Designing an antibody Fv against an ArnR1-like winged helix-turn-helix domain-containing protein

Target sequence: MVLVKHYRSRIRIYFEILETIRLEGRAPPTHILYRANLSHERLQRYLAELKQVGAIEELVEDGRRWYRLTAKGANLLAALRRVIEFMEALGLPC

Starting Fv, with heavy and light chains each numbered sequentially: VH: EVQLVESGGGLVQPGGSLRLSCAASGFTFSDFLYHWVRQSPGKGLEWVARILVRRSETRYADSVKGRFTISADTSKNTAYLQMNSLRAEDTAIYYCSRPDKKIGSTIAYWGQGTLVTVSS VL: DIQMTQSPILLSASVGDRVTITCRASQDDEIEVAWYQQRTNGSPRLLIYSSDKLQSGVPSRFSGSRSGTDFTLTISSLQPEDIADYYCQQNEDFPYTFGAGTKVEIK

Structure prediction before any mutation:
């Protein structure tokens, strides 16, 4: 039997970020960072990418940053979930 | 001052159980996630489990899944590791640890450790 | 699991020497590494996070670097208090994994 080693993909990282925001309605960077298991630099890069494609919005209230999903972000999250669930059902790394 | 203090280690027979505690002070307990990491002469440092306290979300190493349960009690500022069906290879010093908000998810603080010995 | 292959296992050097410890990750170009110091009967202490960033309160003689999947901890001028075991650790994906360690001693 060949043992399969699993490494987290970029698809999984995007999913974890969007899912954290969904679960909280809007999330500060630190909640996303901890749940997605990222460094600050990597988090900022992923957030910039997701913002650039219009999947998330940045809100600033009382000098603090928050993120929420757009409609496109909710659709992206649903698509990523289906891909991840399918990959896991097949025993494939994702 | 950030402090993590482990307790509950001891000598136990194979198949036995122990509950480890990690008492936290000097910070807001529910703001963080907590890890258990163990260290033995044969296997070195080995990550065991993690809890994200605010969401009660857990992760486990494959070697302990189904036998160990990580939990937290925010009223006591304490994380726990319930260890069941203990085996000789579970013998180790068990550390509680957490990240620092300023540096991200990297483990930054470690307790002093508590020794668990599983032996007939 | 991401494997961290650490070398050397034992490093003997004189006070004032530049010493270098290496970890190689088994795969993936997005891995970041932490470096820990553990003195005899002590707990691990964070030295370097995110591969090359110095933790607050750690002497500036410690530094970290990355080249591809090779990660390096350097002590620019070894001091007697640097006698310890040193470990690299990846925290990209679960399970977190550690190198086997390097014992640094004064010859």
């Amino acid at each position: 039997m060949v043992l399969v080693k699993h490494y987290r993909s970029r698809i999984r990282i995007y999913f974890e970020i969007l899912e954290t925001i969904r679960l909280e309605g809007r999330a500060p960077p630190t909640h996303i960072l901890y749940r997605a298991n990222l460094s600050h630099e990597r988090l900022q890069r992923y957030l910039a990418e997701l913002k650039q494609v219009g999947a998330i919005e940045e809100l600033v209230e009382d000098g603090r940053r928050w993120y929420r999903l757009t409609a496109k972000g909710a659709n992206l999250l649903a698509a990523l979930r289906r891909v991840i669930e399918f990959m896991e059902a097949l025993g494939l790394p994702c | 001052e950030v402090q993590l203090v482990e307790s509950g280690g001891g000598l136990v027979q194979p198949g036995g159980s122990l509950r480890l505690s990690c008492a936290a002070s000097g910070f807001t307990f529910s703001d963080f996630l907590y890890h258990w990491v163990r260290q033995s002469p044969g296997k070195g440092l080995e990550w065991v489990a993690r809890i994200l306290v605010r969401r009660s979300e857990t992760r486990y190493a494959d070697s302990v899944k189904g036998r160990f349960t990580i939990s937290a009690d925010t009223s006591k500022n304490t994380a726990y590791l319930q260890m069941n069906s203990l085996r000789a290879e579970d013998t180790a010093i068990y550390y509680c640890s957490r990240p620092d908000k300023k540096i991200g998810s990297t483990i930054a603080y470690w307790g002093q450790g508590t020794l668990v010995t599983v032996s007939s | 699991d991401i494997q961290m292959t650490q070398s050397p296992i034992l490093l003997s050097a004189s006070v004032g020497d530049r010493v270098t410890i290496t970890c190689r990750a088994s795969q993936d170009d997005e891995i970041e590494v932490a470096w820990y110091q553990q003195r005899t009967n002590g707990s691990p202490r964070l030295l370097i996070y995110s591969s090359d960033k110095l933790q607050s309160g750690v002497p500036s003689r410690f530094s970290g670097s990355r080249s591809g999947t090779d990660f390096t901890l350097t002590i620019s001028s070894l001091q007697p208090e640097d006698i310890a075991d040193y470990y690299c650790q990846q925290n990209e994906d679960f399970p977190y994994t550690f190198g086997a360690g390097t014992k640094v001693e004064i010859k």

All structures and binding effects described here come from computation rather than measurement.

1. What happens with heavy Arg55 to Ile, light Asn91 to Thr and light Glu92 to Asp? Result: The candidate ranks worse than the starting design, which remains the template. Heavy Ile55 only grazes target Leu23, where arginine rested. Both light positions keep their backbone hydrogen bonds, but the shorter Asp92 loses the salt bridge to target Arg8 while retaining the one to Arg42. These losses may contribute, though no mutation is tested alone.

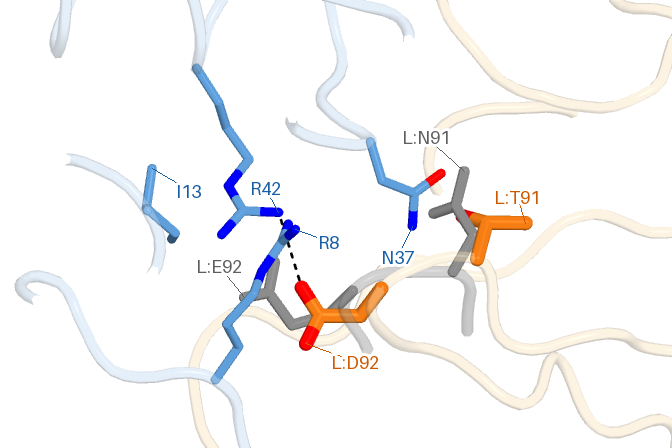
Light Glu92 to Asp and Asn91 to Thr near target Arg8, Asn37 and Arg42, with old side chains gray, new ones orange and target residues blue. Only one of the repeated predictions is pictured each time, with dashes for its possible hydrogen bonds; a bond that most other predictions lack is treated as absent in the text.

2. How do heavy Glu57 to Trp, Asp100 to Gly and Ser105 to Leu fare? Result: The predicted effect is negative. Heavy Trp57 lies against target Thr20, Leu23 and Arg35 but gives up the salt bridge to Arg35. Heavy Leu105 replaces hydrogen bonds to the backbone of target Leu33 and Leu38 with packing, and heavy Gly100 loses a faint touch on target Tyr34. Added bulk seems a poor exchange for these polar bonds.

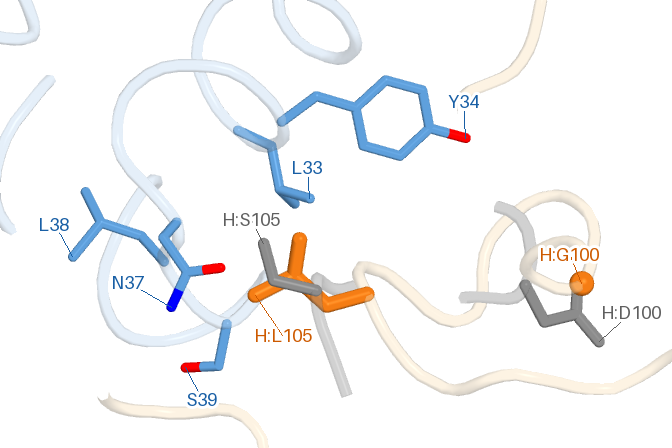
Heavy Ser105 to Leu and Asp100 to Gly, with target Leu33, Tyr34, Asn37 and Leu38.

3. What follows from heavy Lys102 to Arg, heavy Gly104 to Leu and light Asn91 to Thr? Result: This candidate ranks far worse. It has no reliable modelled pose, so its contacts are unknown. In the template, heavy Gly104 sits close to target Leu33, Tyr34, Leu38 and His40, where a leucine might not fit.

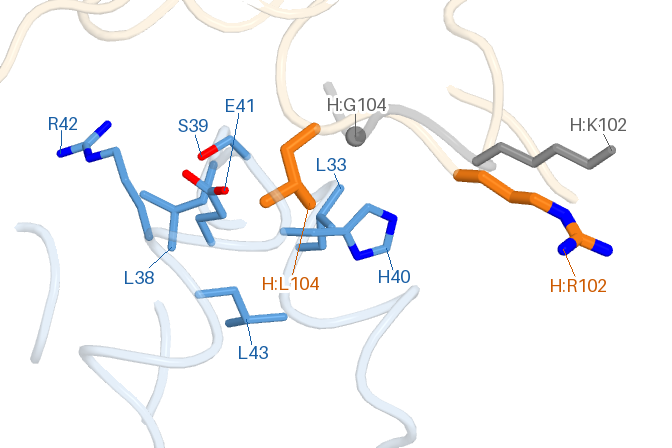
Heavy Gly104 to Leu and Lys102 to Arg, laid onto the earlier design's pose near target Leu33, Leu38 and His40.

4. What does heavy Leu33 to Pro do alone? Result: The candidate is predicted to bind more tightly and becomes the template. Proline, in CDR-H1, rests against target Tyr34 as leucine did. Heavy Leu52 now joins it, and heavy Arg55 bonds to the backbone of target Leu23 and escapes the like charge of Arg35, although heavy Lys101 loses a backbone bond to target Tyr34. The rigid ring may help neighbouring loops settle.

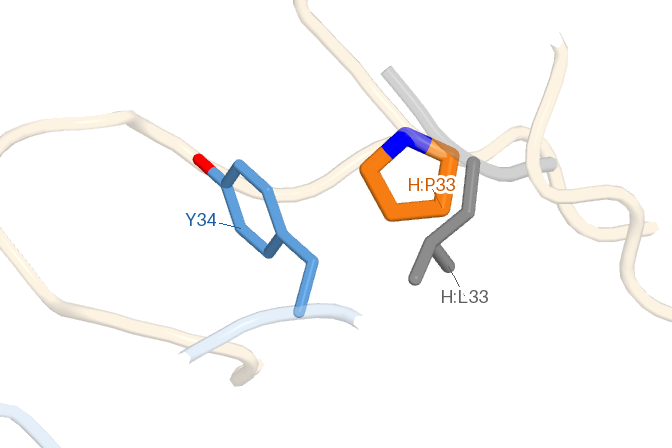
Heavy Leu33 to Pro beside target Tyr34.

5. How does heavy Leu52 to Tyr compare? Result: It ranks about the same, and leucine stays. Either side chain in this CDR-H2 position lies against target Tyr34 and Arg35. With contacts elsewhere both gained and lost, the larger ring appears to offer no net advantage.

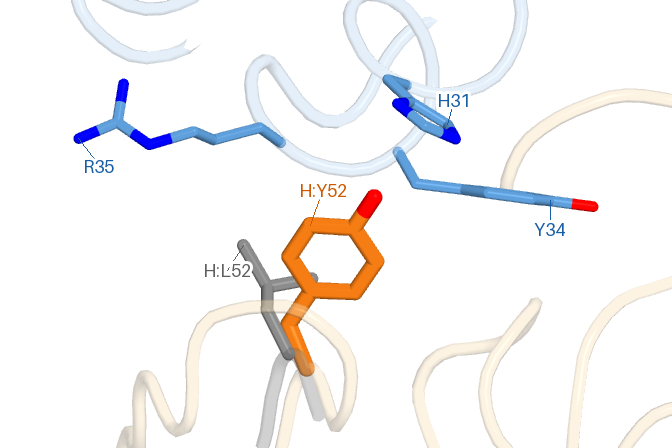
Heavy Leu52 to Tyr with target His31, Tyr34 and Arg35.

6. What about heavy Pro33 to Ala, heavy Pro99 to Asp and light Phe94 to Gly? Result: The predicted effect is strongly negative. No dependable pose emerges. In the template, both prolines contact target Tyr34 and the phenylalanine covers target Asn37, so shrinking two nonpolar side chains and charging a third plausibly undermines that patch.

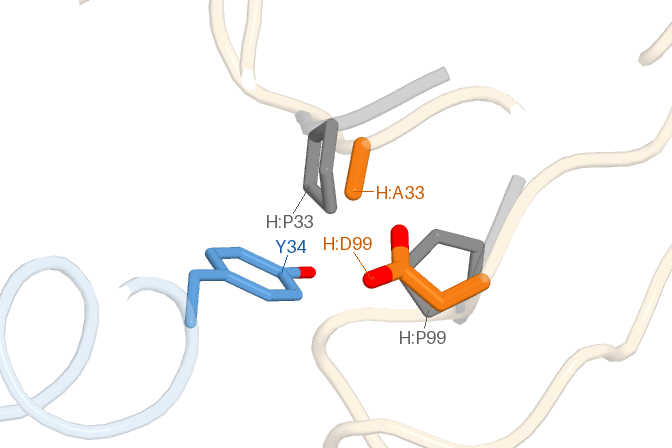
Heavy Pro99 to Asp and Pro33 to Ala around target Tyr34.

7. What comes of heavy Arg55 to Tyr, heavy Lys101 to Phe and light Glu92 to Val? Result: The candidate outperforms the template in silico, and all three mutations carry forward. Heavy Tyr55 contacts target Leu23 and Arg35 and hydrogen bonds to Glu24 instead of the Leu23 backbone. Heavy Phe101, in CDR-H3, adds packing against target Thr30 and Tyr34 and a backbone bond to Tyr34. Light Val92 surrenders salt bridges to target Arg8 and Arg42 and a backbone bond to Asn37. The aromatic contacts may outweigh those losses, but the credit cannot be divided.

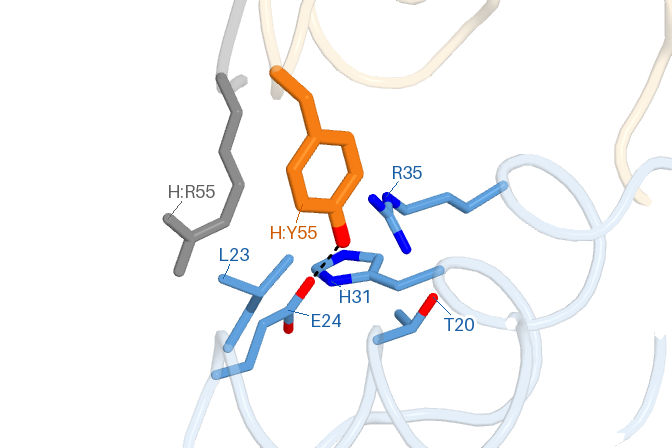
Heavy Arg55 to Tyr among target Leu23, Glu24 and Arg35.

8. How do heavy Glu57 to Trp, heavy Gly104 to Met and light Glu30 to Asp perform? Result: The candidate is predicted to bind far more weakly. Its placement is uncertain, leaving only the old contacts as clues. Heavy Glu57 pairs with target Arg35, while light Glu30 bridges target Arg10, Arg42 and Arg45, which a shorter aspartate might struggle to reach. Methionine could also crowd the space at heavy Gly104.

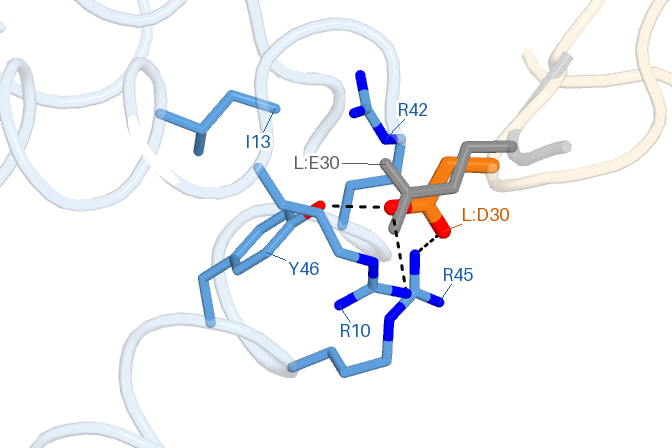
Light Glu30 to Asp with target Arg10, Arg42, Arg45 and Tyr46.

9. What is the effect of heavy Leu52 to Phe, heavy Ser105 to Asp and light Asp29 to Ser? Result: The candidate underperforms by a wide margin in silico. It cannot be placed with confidence. In the template, heavy Ser105 bonds to the backbone of target Leu38, and light Asp29 bonds to target Tyr7. Since heavy position 52 tolerates tyrosine, a charge forced against the target backbone is a likelier, though unproven, cause than the phenylalanine.

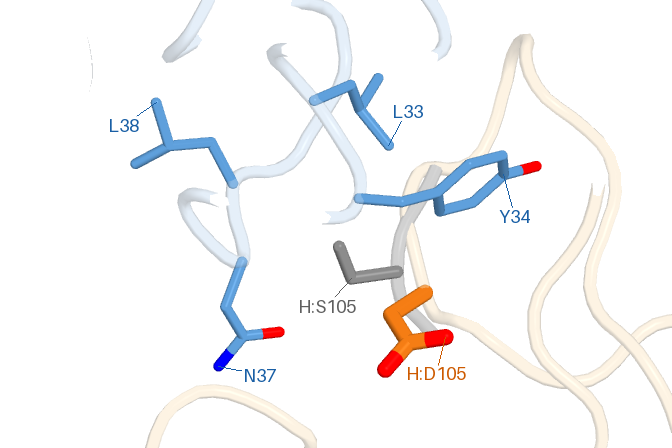
Heavy Ser105 to Asp near target Leu33, Asn37 and Leu38.

10. Does heavy Ala108 to Asp change anything? Result: The predicted effect is neutral, and the template is kept. Neither residue at this CDR-H3 position has a lasting contact with the target. Heavy Phe101 trades packing against target Tyr34 for His40, apparently an even exchange.

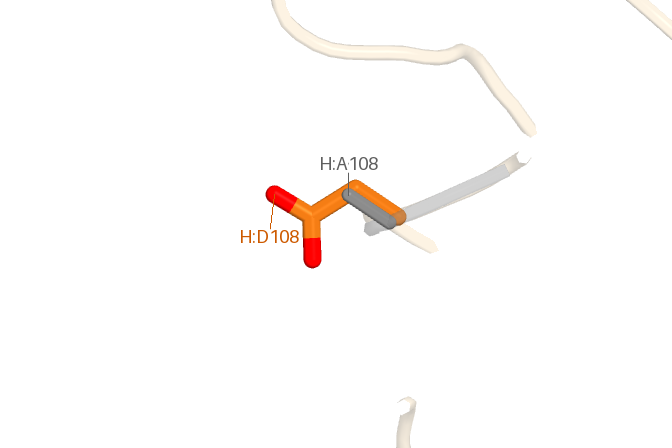
Heavy Ala108 to Asp, with no target residue close enough to draw.

11. Where does heavy Phe32 to Tyr rank? Result: It ranks about level with the template, so phenylalanine remains. Both rings lean on target Tyr34, and the added hydroxyl finds no bonding partner on the target. Heavy Phe101 loses its packing against that same tyrosine without evident cost.

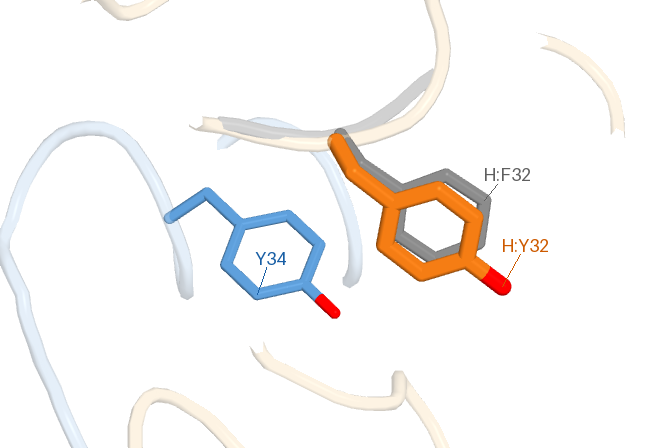
Heavy Phe32 to Tyr next to target Tyr34.

12. What do heavy Pro33 to Arg, Arg54 to Thr and Arg59 to Tyr produce? Result: Predicted binding is much weaker. Heavy Arg33 keeps contact with target Tyr34 and adds hydrogen bonds to its backbone and to target Asn37. However, heavy Thr54 loses both the bond and the packing with target His31, and heavy Tyr59 loses a marginal contact with target Glu16. Giving up the histidine contact or proline's rigidity may cost more than the new bonds return.

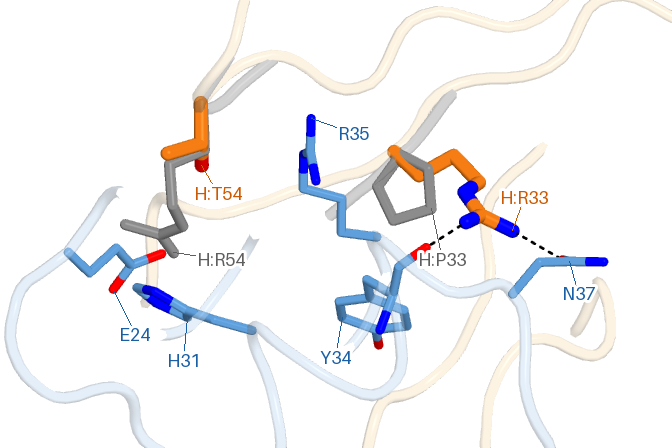
Heavy Pro33 to Arg and Arg54 to Thr with target His31, Tyr34 and Asn37.

13. How does the template respond to heavy Arg54 to Glu, Tyr55 to Ile and Ile103 to Asn? Result: The candidate ranks worse. Heavy Glu54 scarcely reaches target His31, where arginine made a hydrogen bond. Heavy Ile55 keeps target Arg35 but loses Leu23 and Glu24, and heavy Asn103 loses a slight touch on target His40. As in candidate 12, replacing heavy Arg54 accompanies a decline, suggesting that its contact matters.

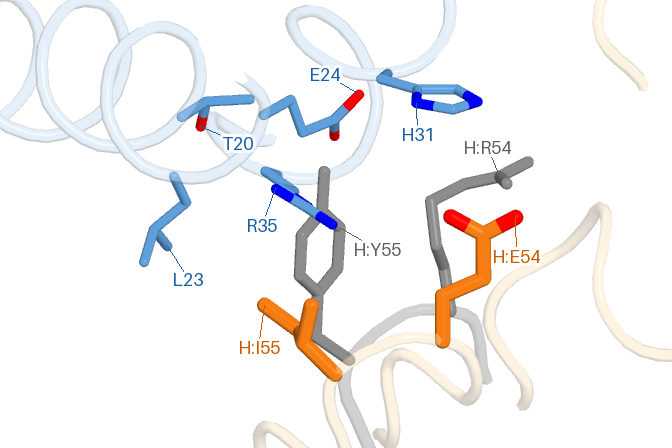
Heavy Tyr55 to Ile and Arg54 to Glu near target Leu23, Glu24, His31 and Arg35.

14. What happens with heavy Ile103 to Val, heavy Ala108 to Asp and light Ile31 to Ala? Result: The predicted effect is positive, making this the new template. Heavy Val103 still only brushes target His40, and heavy Asp108, neutral alone, makes no steady contact. In CDR-L1, Ala31 meets target Tyr7, which isoleucine did not. Light Val92 also gains target Tyr7 and a backbone bond to Asn37, while light Asp93 forms a salt bridge with target Arg8. The smaller alanine may let this target loop approach, although its effect is not isolated.

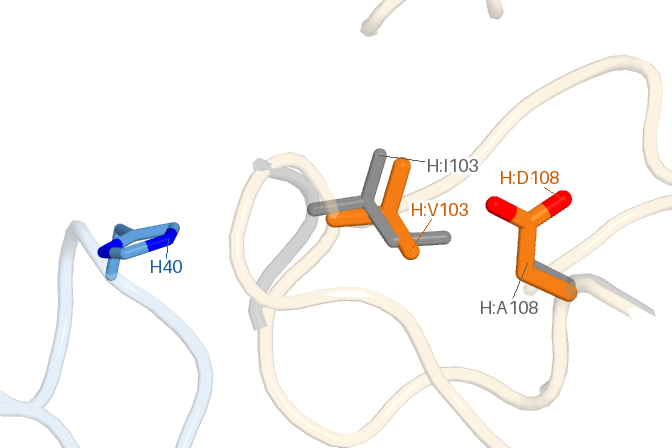
Heavy Ile103 to Val and Ala108 to Asp, with target His40.

15. How do heavy Lys102 to Leu, light Gln27 to Ser and light Val92 to Trp compare? Result: Together they underperform in silico. Heavy position 102 stays marginal, but light Ser27 loses glutamine's hydrogen bonds to target His6 and Tyr7. Light Trp92 presses against target Arg8, Ile13 and Arg42. Despite new hydrogen bonds elsewhere, light Asp29 and Glu30 lose their salt bridges to target Arg10, and the glutamate also loses target Arg45. The bulky ring may disturb this charged network.

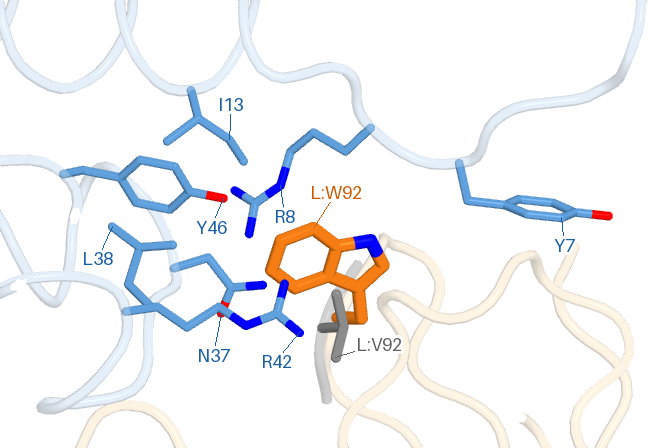
Light Val92 to Trp among target Tyr7, Arg8, Ile13 and Arg42.

16. What does heavy Tyr55 to Thr do alone? Result: Predicted binding is essentially unchanged, and tyrosine stays. Threonine drops the contacts with target Leu23, Glu24 and Arg35. Its neighbours seem to compensate, as heavy Arg54 pairs with target Glu24 and heavy Glu57 settles against target Arg35. A side chain with several contacts can thus be replaceable.

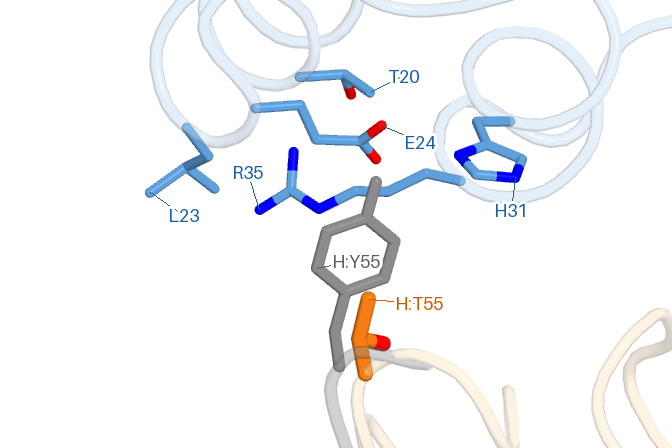
Heavy Tyr55 to Thr with target Leu23, Glu24 and Arg35.

17. What follows from heavy Phe101 to His, light Asp29 to Tyr and light Glu30 to Trp? Result: The candidate ranks far worse. Heavy His101 keeps its backbone bonds and adds a side-chain bond to target Tyr34. Light Tyr29 rests on target Tyr7, and light Trp30 on target Arg10 and Arg42, but the salt bridges from both positions vanish, as does the bond to target Tyr46. Removing two acids from an arginine-rich patch is the likeliest explanation.

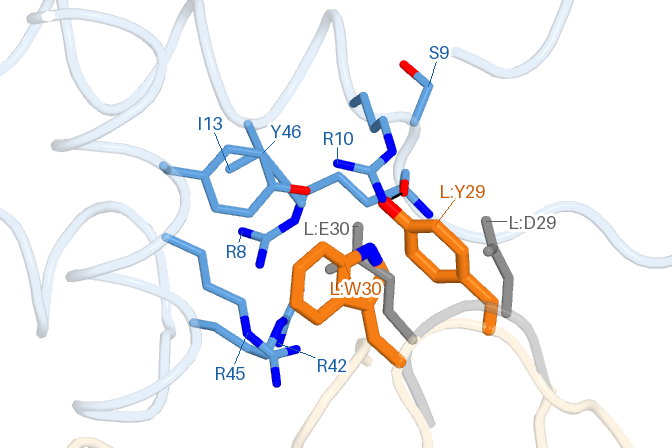
Light Glu30 to Trp and Asp29 to Tyr near target Arg10, Arg42, Arg45 and Tyr46.

Candidate 14 is the best overall, ranking far better than the start with a confidently predicted interface. It carries heavy Pro33, Tyr55, Phe101, Val103 and Asp108, with light Ala31 and Val92.

Final sequence: VH: EVQLVESGGGLVQPGGSLRLSCAASGFTFSDFPYHWVRQSPGKGLEWVARILVRYSETRYADSVKGRFTISADTSKNTAYLQMNSLRAEDTAIYYCSRPDFKVGSTIDYWGQGTLVTVSS VL: DIQMTQSPILLSASVGDRVTITCRASQDDEAEVAWYQQRTNGSPRLLIYSSDKLQSGVPSRFSGSRSGTDFTLTISSLQPEDIADYYCQQNVDFPYTFGAGTKVEIK

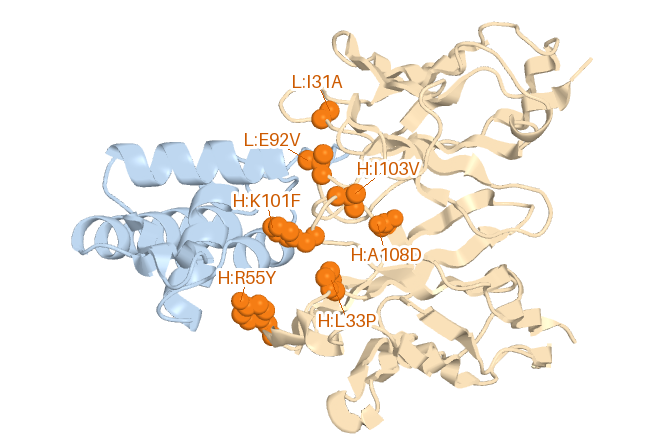
The final complex, with the target pale blue, the binder pale orange and side chains that differ from the start as orange spheres.

The predictions favor acids facing the target's arginines, especially light Glu30 at target Arg10, Arg42 and Arg45, supported by light Asp29, light Asp93 and heavy Glu57. Around target Tyr34 they favor nonpolar packing from heavy Pro33, Pro99, Phe32 and Leu52, with tyrosine tolerated at either of the last two. Only heavy Pro33 shows a benefit in isolation.

The best-ranked designs also keep heavy Arg54 on target His31, heavy Ser105 bonded to the target backbone, and light Phe94 and Tyr96 against target Asn37. An aromatic at heavy 101 and small nonpolar residues at light 31 and 92 belong to favorable combinations, while heavy 55 accepts tyrosine or threonine. Judging from combined mutations, the predictions discourage bulk at heavy 104 or light 92, leucine or aspartate at heavy 105, and trading the CDR-L1 acids for aromatic rings.